Designing an antibody against a fish C2 domain

The target is a C2 domain-containing protein from Percomorphaceae, a large group of fishes, and the binder is an antibody Fv.

Target sequence: NQPSIPLISIHLKLSLATLKVFQLYAEGLYGDKWTQTDGSVQVKYGNQIKNTIIISNNNNPKWKETFEFGPISINMKDKLVFSVYDEDTYWNSDLLGKCSFDLHNGKVTDSCMFDYGTFFFSYIVDVMLI

Starting design: VH: EVQLVESGGGLVKPGGSLRLSCAASGYTFSKHLMHWVRQAPGKGLEWIGYISPRNGLAHYNEKFKTRFTISVDKAKNSAYLQMNSLRAEDTAVYYCTRLFDWKSRSTYWGQGTLVTVSS VL: DIQMTQSPSSLSASVGDRVTITCRASEDIDGDLAWYQQKPGKVPKLLIYDASKLQTGVPSRFSGTGSGTDYTLTISSLQPEDVATYFCQQDFSRSYTFGQGTKLEIK

Predicted structure:
Amino acid sequence: NQPSIPLISIHLKLSLATLKVFQLYAEGLYGDKWTQTDGSVQVKYGNQIKNTIIISNNNNPKWKETFEFGPISINMKDKLVFSVYDEDTYWNSDLLGKCSFDLHNGKVTDSCMFDYGTFFFSYIVDVMLI
Amino acid sequence: EVQLVESGGGLVKPGGSLRLSCAASGYTFSKHLMHWVRQAPGKGLEWIGYISPRNGLAHYNEKFKTRFTISVDKAKNSAYLQMNSLRAEDTAVYYCTRLFDWKSRSTYWGQGTLVTVSS
Amino acid sequence: DIQMTQSPSSLSASVGDRVTITCRASEDIDGDLAWYQQKPGKVPKLLIYDASKLQTGVPSRFSGTGSGTDYTLTISSLQPEDVATYFCQQDFSRSYTFGQGTKLEIK
Repeated sequence: NQPSIPLISIHLKLSLATLKVFQLYAEGLYGDKWTQTDGSVQVKYGNQIKNTIIISNNNNPKWKETFEFGPISINMKDKLVFSVYDEDTYWNSDLLGKCSFDLHNGKVTDSCMFDYGTFFFSYIVDVMLI
Repeated sequence: EVQLVESGGGLVKPGGSLRLSCAASGYTFSKHLMHWVRQAPGKGLEWIGYISPRNGLAHYNEKFKTRFTISVDKAKNSAYLQMNSLRAEDTAVYYCTRLFDWKSRSTYWGQGTLVTVSS
Repeated sequence: DIQMTQSPSSLSASVGDRVTITCRASEDIDGDLAWYQQKPGKVPKLLIYDASKLQTGVPSRFSGTGSGTDYTLTISSLQPEDVATYFCQQDFSRSYTFGQGTKLEIK
């Protein structure tokens, strides 16, 4: 007699997450002596890269963009990377600072401190079962 | 010319406390992070943490977070490292340093101050 | 924190030799790696930033390569003045972790 094998119909569950990045702002960005900073932020997660607009002549910019990264892997092994620039002419962007974060479920608000200012952000990760 | 000068090192018994100072000159103090790094005799470099003089907020290596505190006095262009509950393994030369930043592409180190923790 | 492991811990080589020092990060650091040189009795000096870019004033015999978790410092032809301890350092996260160092001596 063959023992009954439990027929577990395991549908492969692709567990995905979404990532929203928002409430992006900075304080105390320093540009040229004669003008304030023309600030922008690059936000990277895995292979996805998103950029804010440039806010000209403002050392304390508040960017209004909300970036959606998704679907992303539930293991969240990639880092969320911010690069803050002082945009110059057509040829030139000066990196003011770069920082990275491990993602956590739920909403996170945090900051990066650079020599040339402090950058603030929020993100939210929502996990979806498919 | 950028200069960083540490002071306040010396001999202290285990369990004791010591405050190190870093006097900075030759640059706008509030524009640059200040790091503390240590080096035990014959050993490698160990990053302790940094502080932003602009807002007074600090970030620490988790190893030191409970015993060490970094602070600044902008009026004196100075940073401080408060070390509590000292142990023999805290014996090291302590440096204040401006580590590499992307815009200036420069680094600056003080000459260090020796802390010896011994009975 | 991201841990940085250097290899070897020490090495001895002759003038003119090609010397290679490696650094492994515990996770991908996106090329955000610096190499420092510390001569005996001196403070550390930056050699390489951004994994491969040579700092101003550093001799061209020094070079850096690598990506992801694995990085290499190479001295193409060792000179007597290169006696030093070499450190890698990452600044990809908010912590600024150093490798344990590689002591380089002349035979």

Both the complexes and the binding outcomes described here come from modelling, not measurement. H: and L: mark the antibody's heavy and light chains, unprefixed residues are the target's, and numbering runs sequentially along each chain.

The site spans strands bearing K98, D110 and M113 and loops bearing K79, D115 and Y116. Each variant is compared with its parent, the best design so far.

Would the H:L33→W, L:F92→W variant outperform the starting design? No, it is predicted to bind far worse. H:L33 lies against M113, F114 and D115, while L:F92 nestles among K79, V81, K98 and S100. The variant yields no reliable pose, perhaps because tryptophan is too bulky for one or both places.

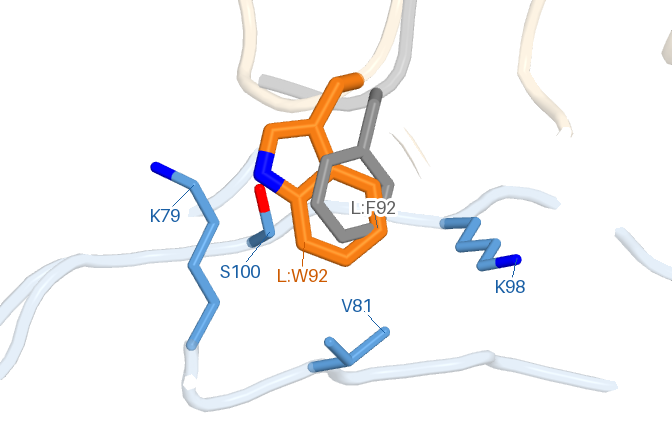
L:F92→W overlaid on the parent's pose near K79, V81, K98 and S100, with the old side chain gray, the new one orange and target residues blue. Each close-up shows one of several predicted models, with close polar atoms joined by dashes; the description keeps to bonds found in a majority of the models.

How does the H:L57→D, H:A58→I variant bind compared with the parent? Much more weakly, the model suggests. H:L57 rests on M113, which H:A58 only grazes. Aspartate would put a charge against that greasy methionine, and isoleucine adds bulk, but the modelled complex is too uncertain to show which matters.

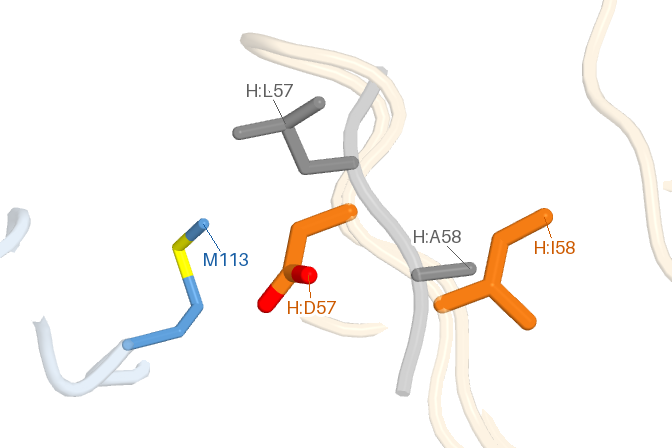
H:L57→D and H:A58→I beside M113.

Is the L:E27→R, L:D30→L variant a stronger or weaker binder? Far weaker, by prediction. In CDR-L1, L:E27 forms a salt bridge with K79, despite lying near the like-charged D102, and L:D30 pairs with K44 and K98. Reversing one charge and erasing the other plausibly spoils the match to these lysines, and no dependable pose emerges.

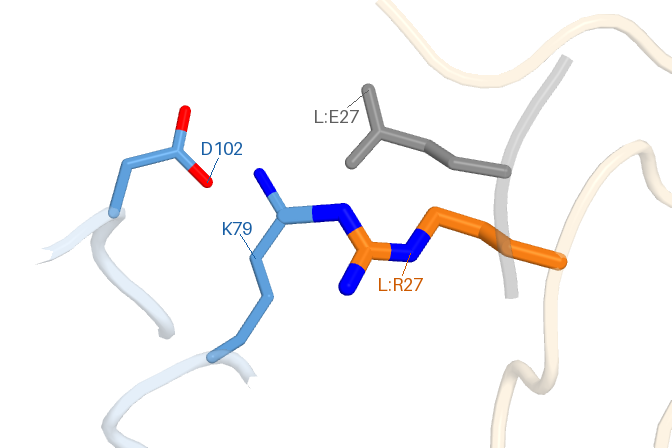
L:E27→R near K79 and D102.

What happens to binding with H:A58→P and L:D32→E? It likely drops sharply. L:D32 lies against K98 and pairs with its charge. Glutamate keeps the charge but reaches farther, while proline may distort CDR-H2 near M113. With the pose unresolved, either could be responsible.

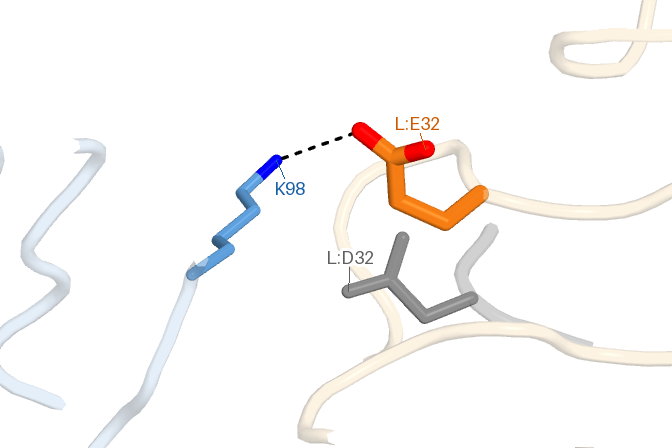
L:D32→E beside K98.

Would the H:R54→V, H:D101→S variant beat the parent? Yes, it is predicted to bind better, and it becomes the new parent. In CDR-H3, H:D101 holds a negative charge close to D115. Serine hydrogen-bonds to D115 instead, probably turning repulsion into attraction. Valine gives up the hydrogen bond from H:R54 to the D115 backbone and makes no lasting contact, while H:K31 settles against Y116. Neither swap is tested alone.

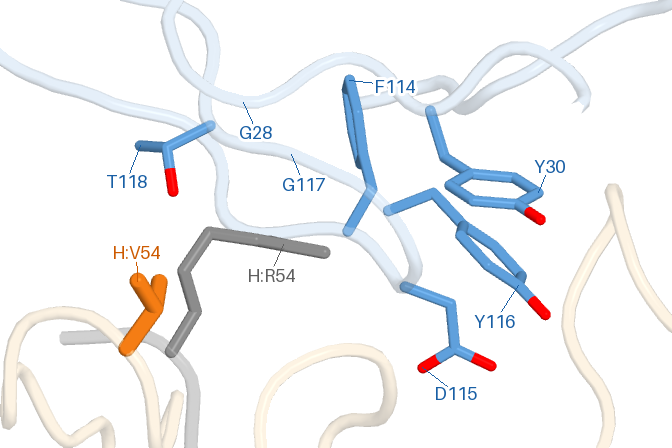
H:R54→V near Y30, F114, D115, Y116 and T118.

How does the H:K31→N, L:S93→T variant compare? It is expected to bind more tightly, and both swaps carry forward. In CDR-H1, the shorter, neutral asparagine keeps the lysine's contact with Y116 but leaves Y30. In CDR-L3, serine only brushes S100, whereas threonine, with its extra methyl group, rests against K79. That added packing may help, though the swaps share the credit.

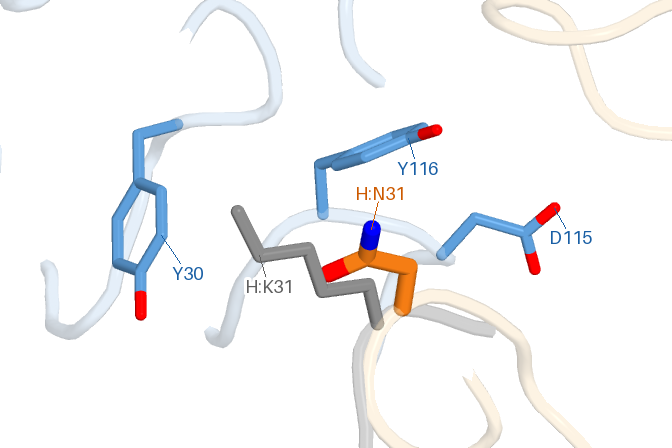
H:K31→N near Y30, D115 and Y116.

Is the H:A58→S, H:W102→Y variant stronger or weaker? Stronger in the model, so it becomes the parent. Tyrosine lies on L95 as tryptophan does, and serine skims M113 as alanine does. Elsewhere, H:L57 gains F120 and H:K103 loses L96. The smaller ring may let the interface settle differently, but the contacts offer no clear explanation.

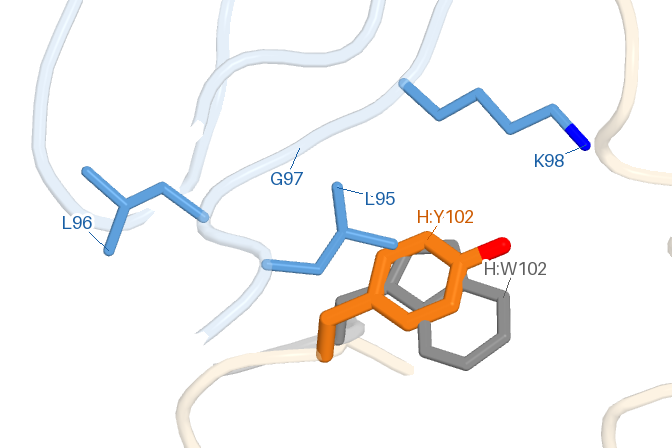
H:W102→Y beside L95, L96, G97 and K98.

What do H:S101→E and L:F92→W do to binding? It likely falls steeply. Glutamate replaces a hydrogen-bond donor with a negative charge beside D115, and tryptophan again enlarges the ring between K79 and K98. No trustworthy pose results. Both variants with L:W92 fare badly, but each includes another suspect swap.

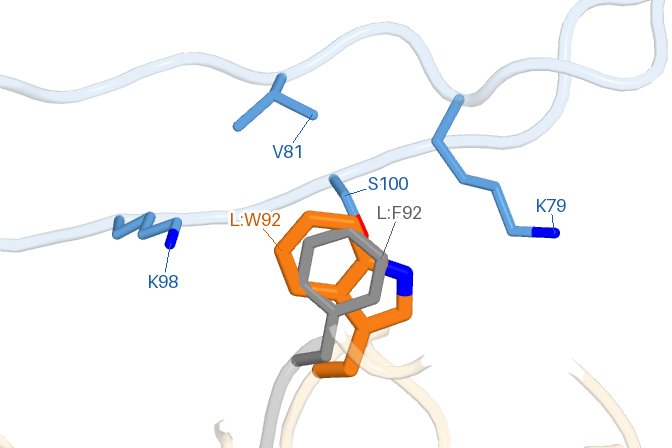
L:F92→W among K79, V81, K98 and S100.

Would the H:N55→L, H:S101→N variant outperform the parent? No, its predicted binding is far poorer. Leucine trades the hydrogen bond from H:N55 to T118 for packing on M113 and T118, and H:L57 loses F120. H:N101 keeps serine's contacts with D115, and L:D30 recovers an earlier salt bridge to K44. The losses around CDR-H2 may outweigh these gains.

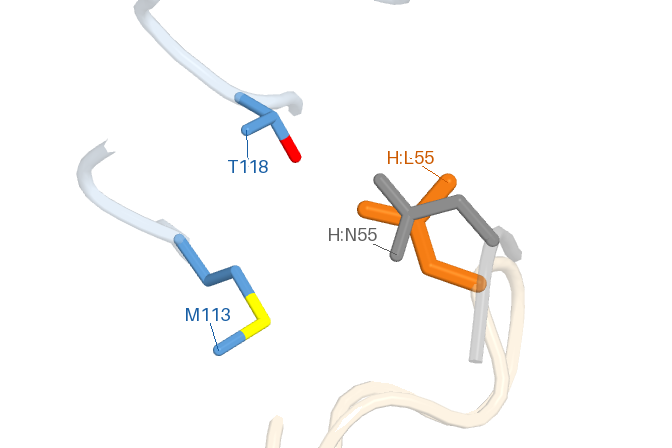
H:N55→L beside M113 and T118.

How does the H:V54→R, H:S104→P variant bind? Much more weakly than the parent, by prediction. The restored arginine merely grazes Y30, without its original bond to D115. Proline brushes Y116 where serine brushes D115. H:K103 leaves Y116 for a salt bridge with D94, and H:L57 loses F120. Proline may reshape CDR-H3, although its effect is not isolated.

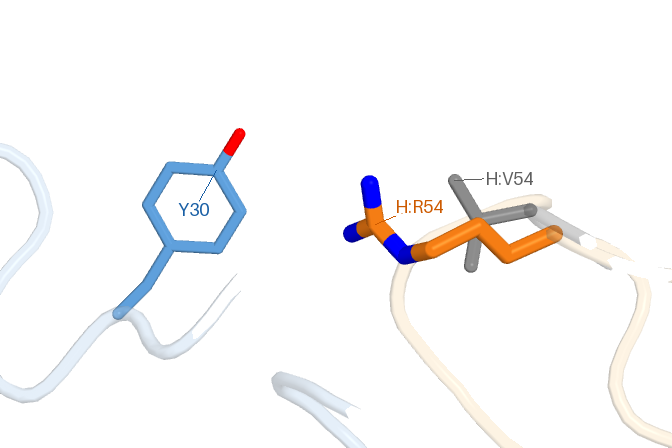
H:V54→R near Y30.

Is the H:Y102→S, H:S104→Y variant stronger or weaker? Far weaker, the model indicates. Serine hardly reaches L95, which the aromatic ring covers in the parent. H:Y104 lies against Y116, but H:N31 and H:H32 both lose that residue, and H:H32 loses its hydrogen bond to D115. The new ring appears to displace CDR-H1.

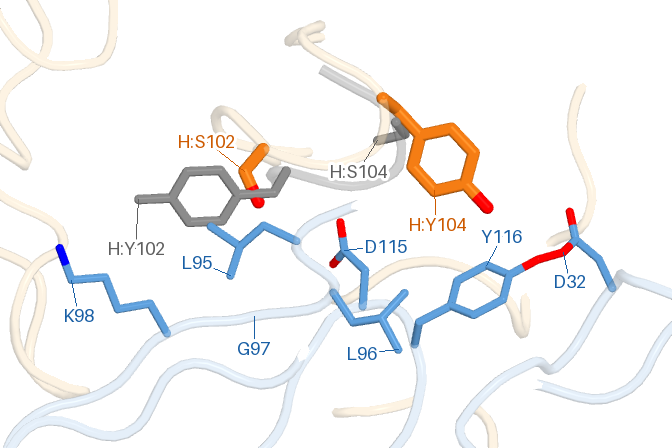
H:Y102→S and H:S104→Y near L95, K98, D115 and Y116.

What happens with L:E27→Q and L:R94→T? Binding likely falls a long way. L:R94 lies on F101, pairs with D110 and hydrogen-bonds to the S111 backbone. Threonine lacks the reach and charge for this, and glutamine cannot keep the salt bridge from L:E27 to K79. The variant cannot be placed reliably on the target.

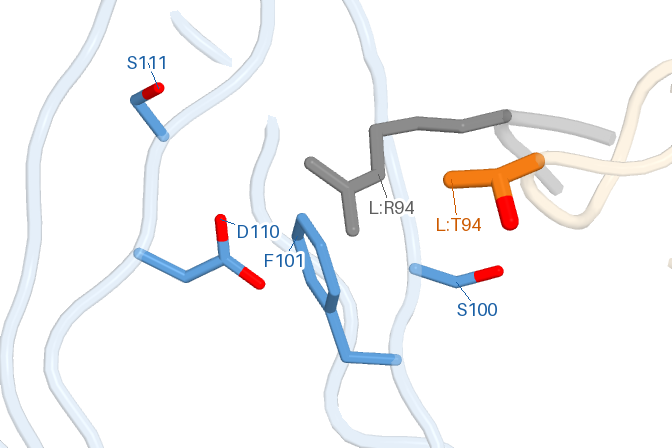
L:R94→T near S100, F101, D110 and S111.

Would the H:S101→P, L:R94→L variant improve on the parent? No, it is expected to bind far worse. Proline cannot donate a hydrogen bond to D115, and leucine might cover F101 but cannot pair with D110. Each chain would lose a polar anchor, which may explain why the pose is again uncertain.

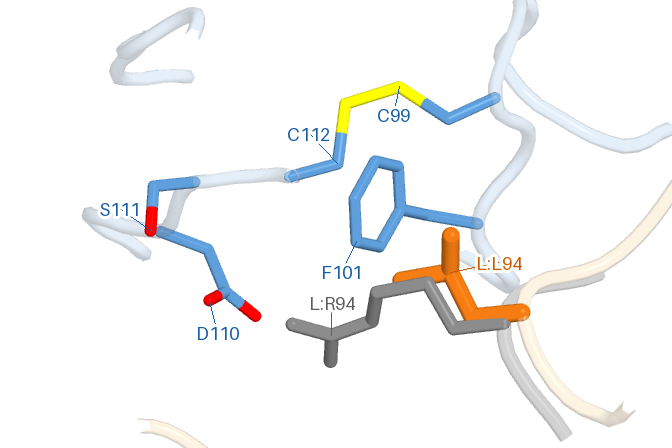
L:R94→L near F101, D110 and S111.

How does the H:Y102→W, L:D30→Y variant compare? Its modelled binding is much weaker. Tryptophan returns to L95, but L:Y30 finds no stable partner in place of the salt bridge to K98. Since earlier parents tolerate H:W102, the lost charge is the likelier main cause.

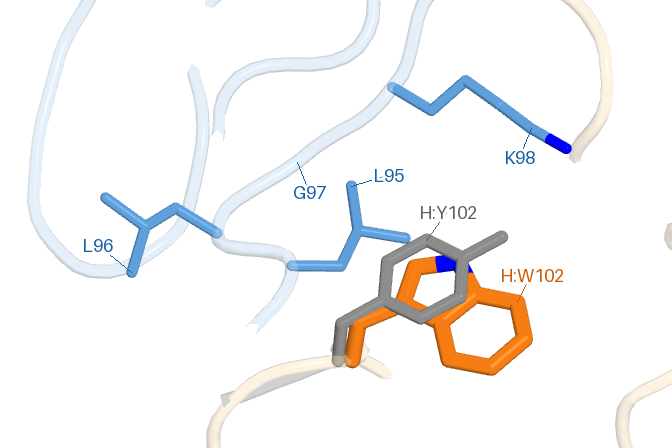
H:Y102→W beside L95, L96, G97 and K98.

Is the H:N31→D, H:H32→Y variant stronger or weaker? Weaker, by prediction. Both positions lose Y116. Aspartate brings a like charge to the edge of D115, and tyrosine touches D115 without histidine's hydrogen bond. H:K103 gains packing and a hydrogen bond to the D115 backbone, apparently too little to compensate.

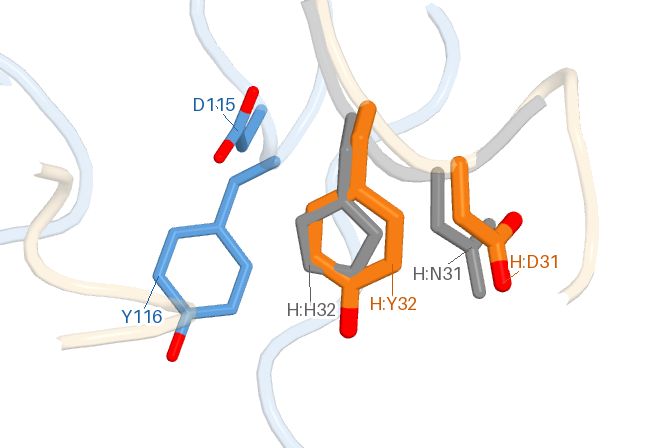
H:N31→D and H:H32→Y near D115 and Y116.

The best design overall carries H:K31→N, H:R54→V, H:A58→S, H:D101→S, H:W102→Y and L:S93→T. It has a confidently modelled interface and is predicted to bind far better than the start.

Final design: VH: EVQLVESGGGLVKPGGSLRLSCAASGYTFSNHLMHWVRQAPGKGLEWIGYISPVNGLSHYNEKFKTRFTISVDKAKNSAYLQMNSLRAEDTAVYYCTRLFSYKSRSTYWGQGTLVTVSS VL: DIQMTQSPSSLSASVGDRVTITCRASEDIDGDLAWYQQKPGKVPKLLIYDASKLQTGVPSRFSGTGSGTDYTLTISSLQPEDVATYFCQQDFTRSYTFGQGTKLEIK

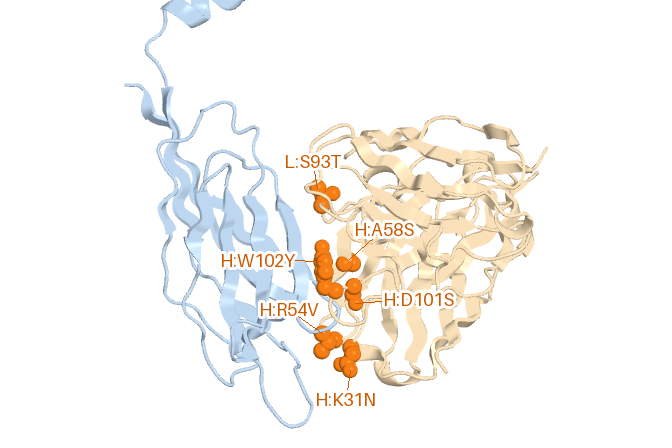
The final complex, with the target pale blue, the binder pale orange and changed side chains as orange spheres.

What does this target want from a binder? Allowing for swaps always coming in pairs, the predictions favor hydrogen-bond donors facing D115, namely H:H32 and the small, neutral H:S101, with H:N31, H:H32 and H:K103 against Y116. They favor leucines at H:33 and H:57 around M113, a polar H:N55 for T118 and an aromatic ring at H:102 for L95.

On the light chain, they favor acids at L:27, L:30 and L:32 for K79 and K98, arginine at L:94 for D110, and L:F92 with L:T93 for packing. They argue against negative charge beside D115 or M113, tryptophan at H:33 or L:92, prolines in these heavy-chain loops, and new packing that costs established hydrogen bonds.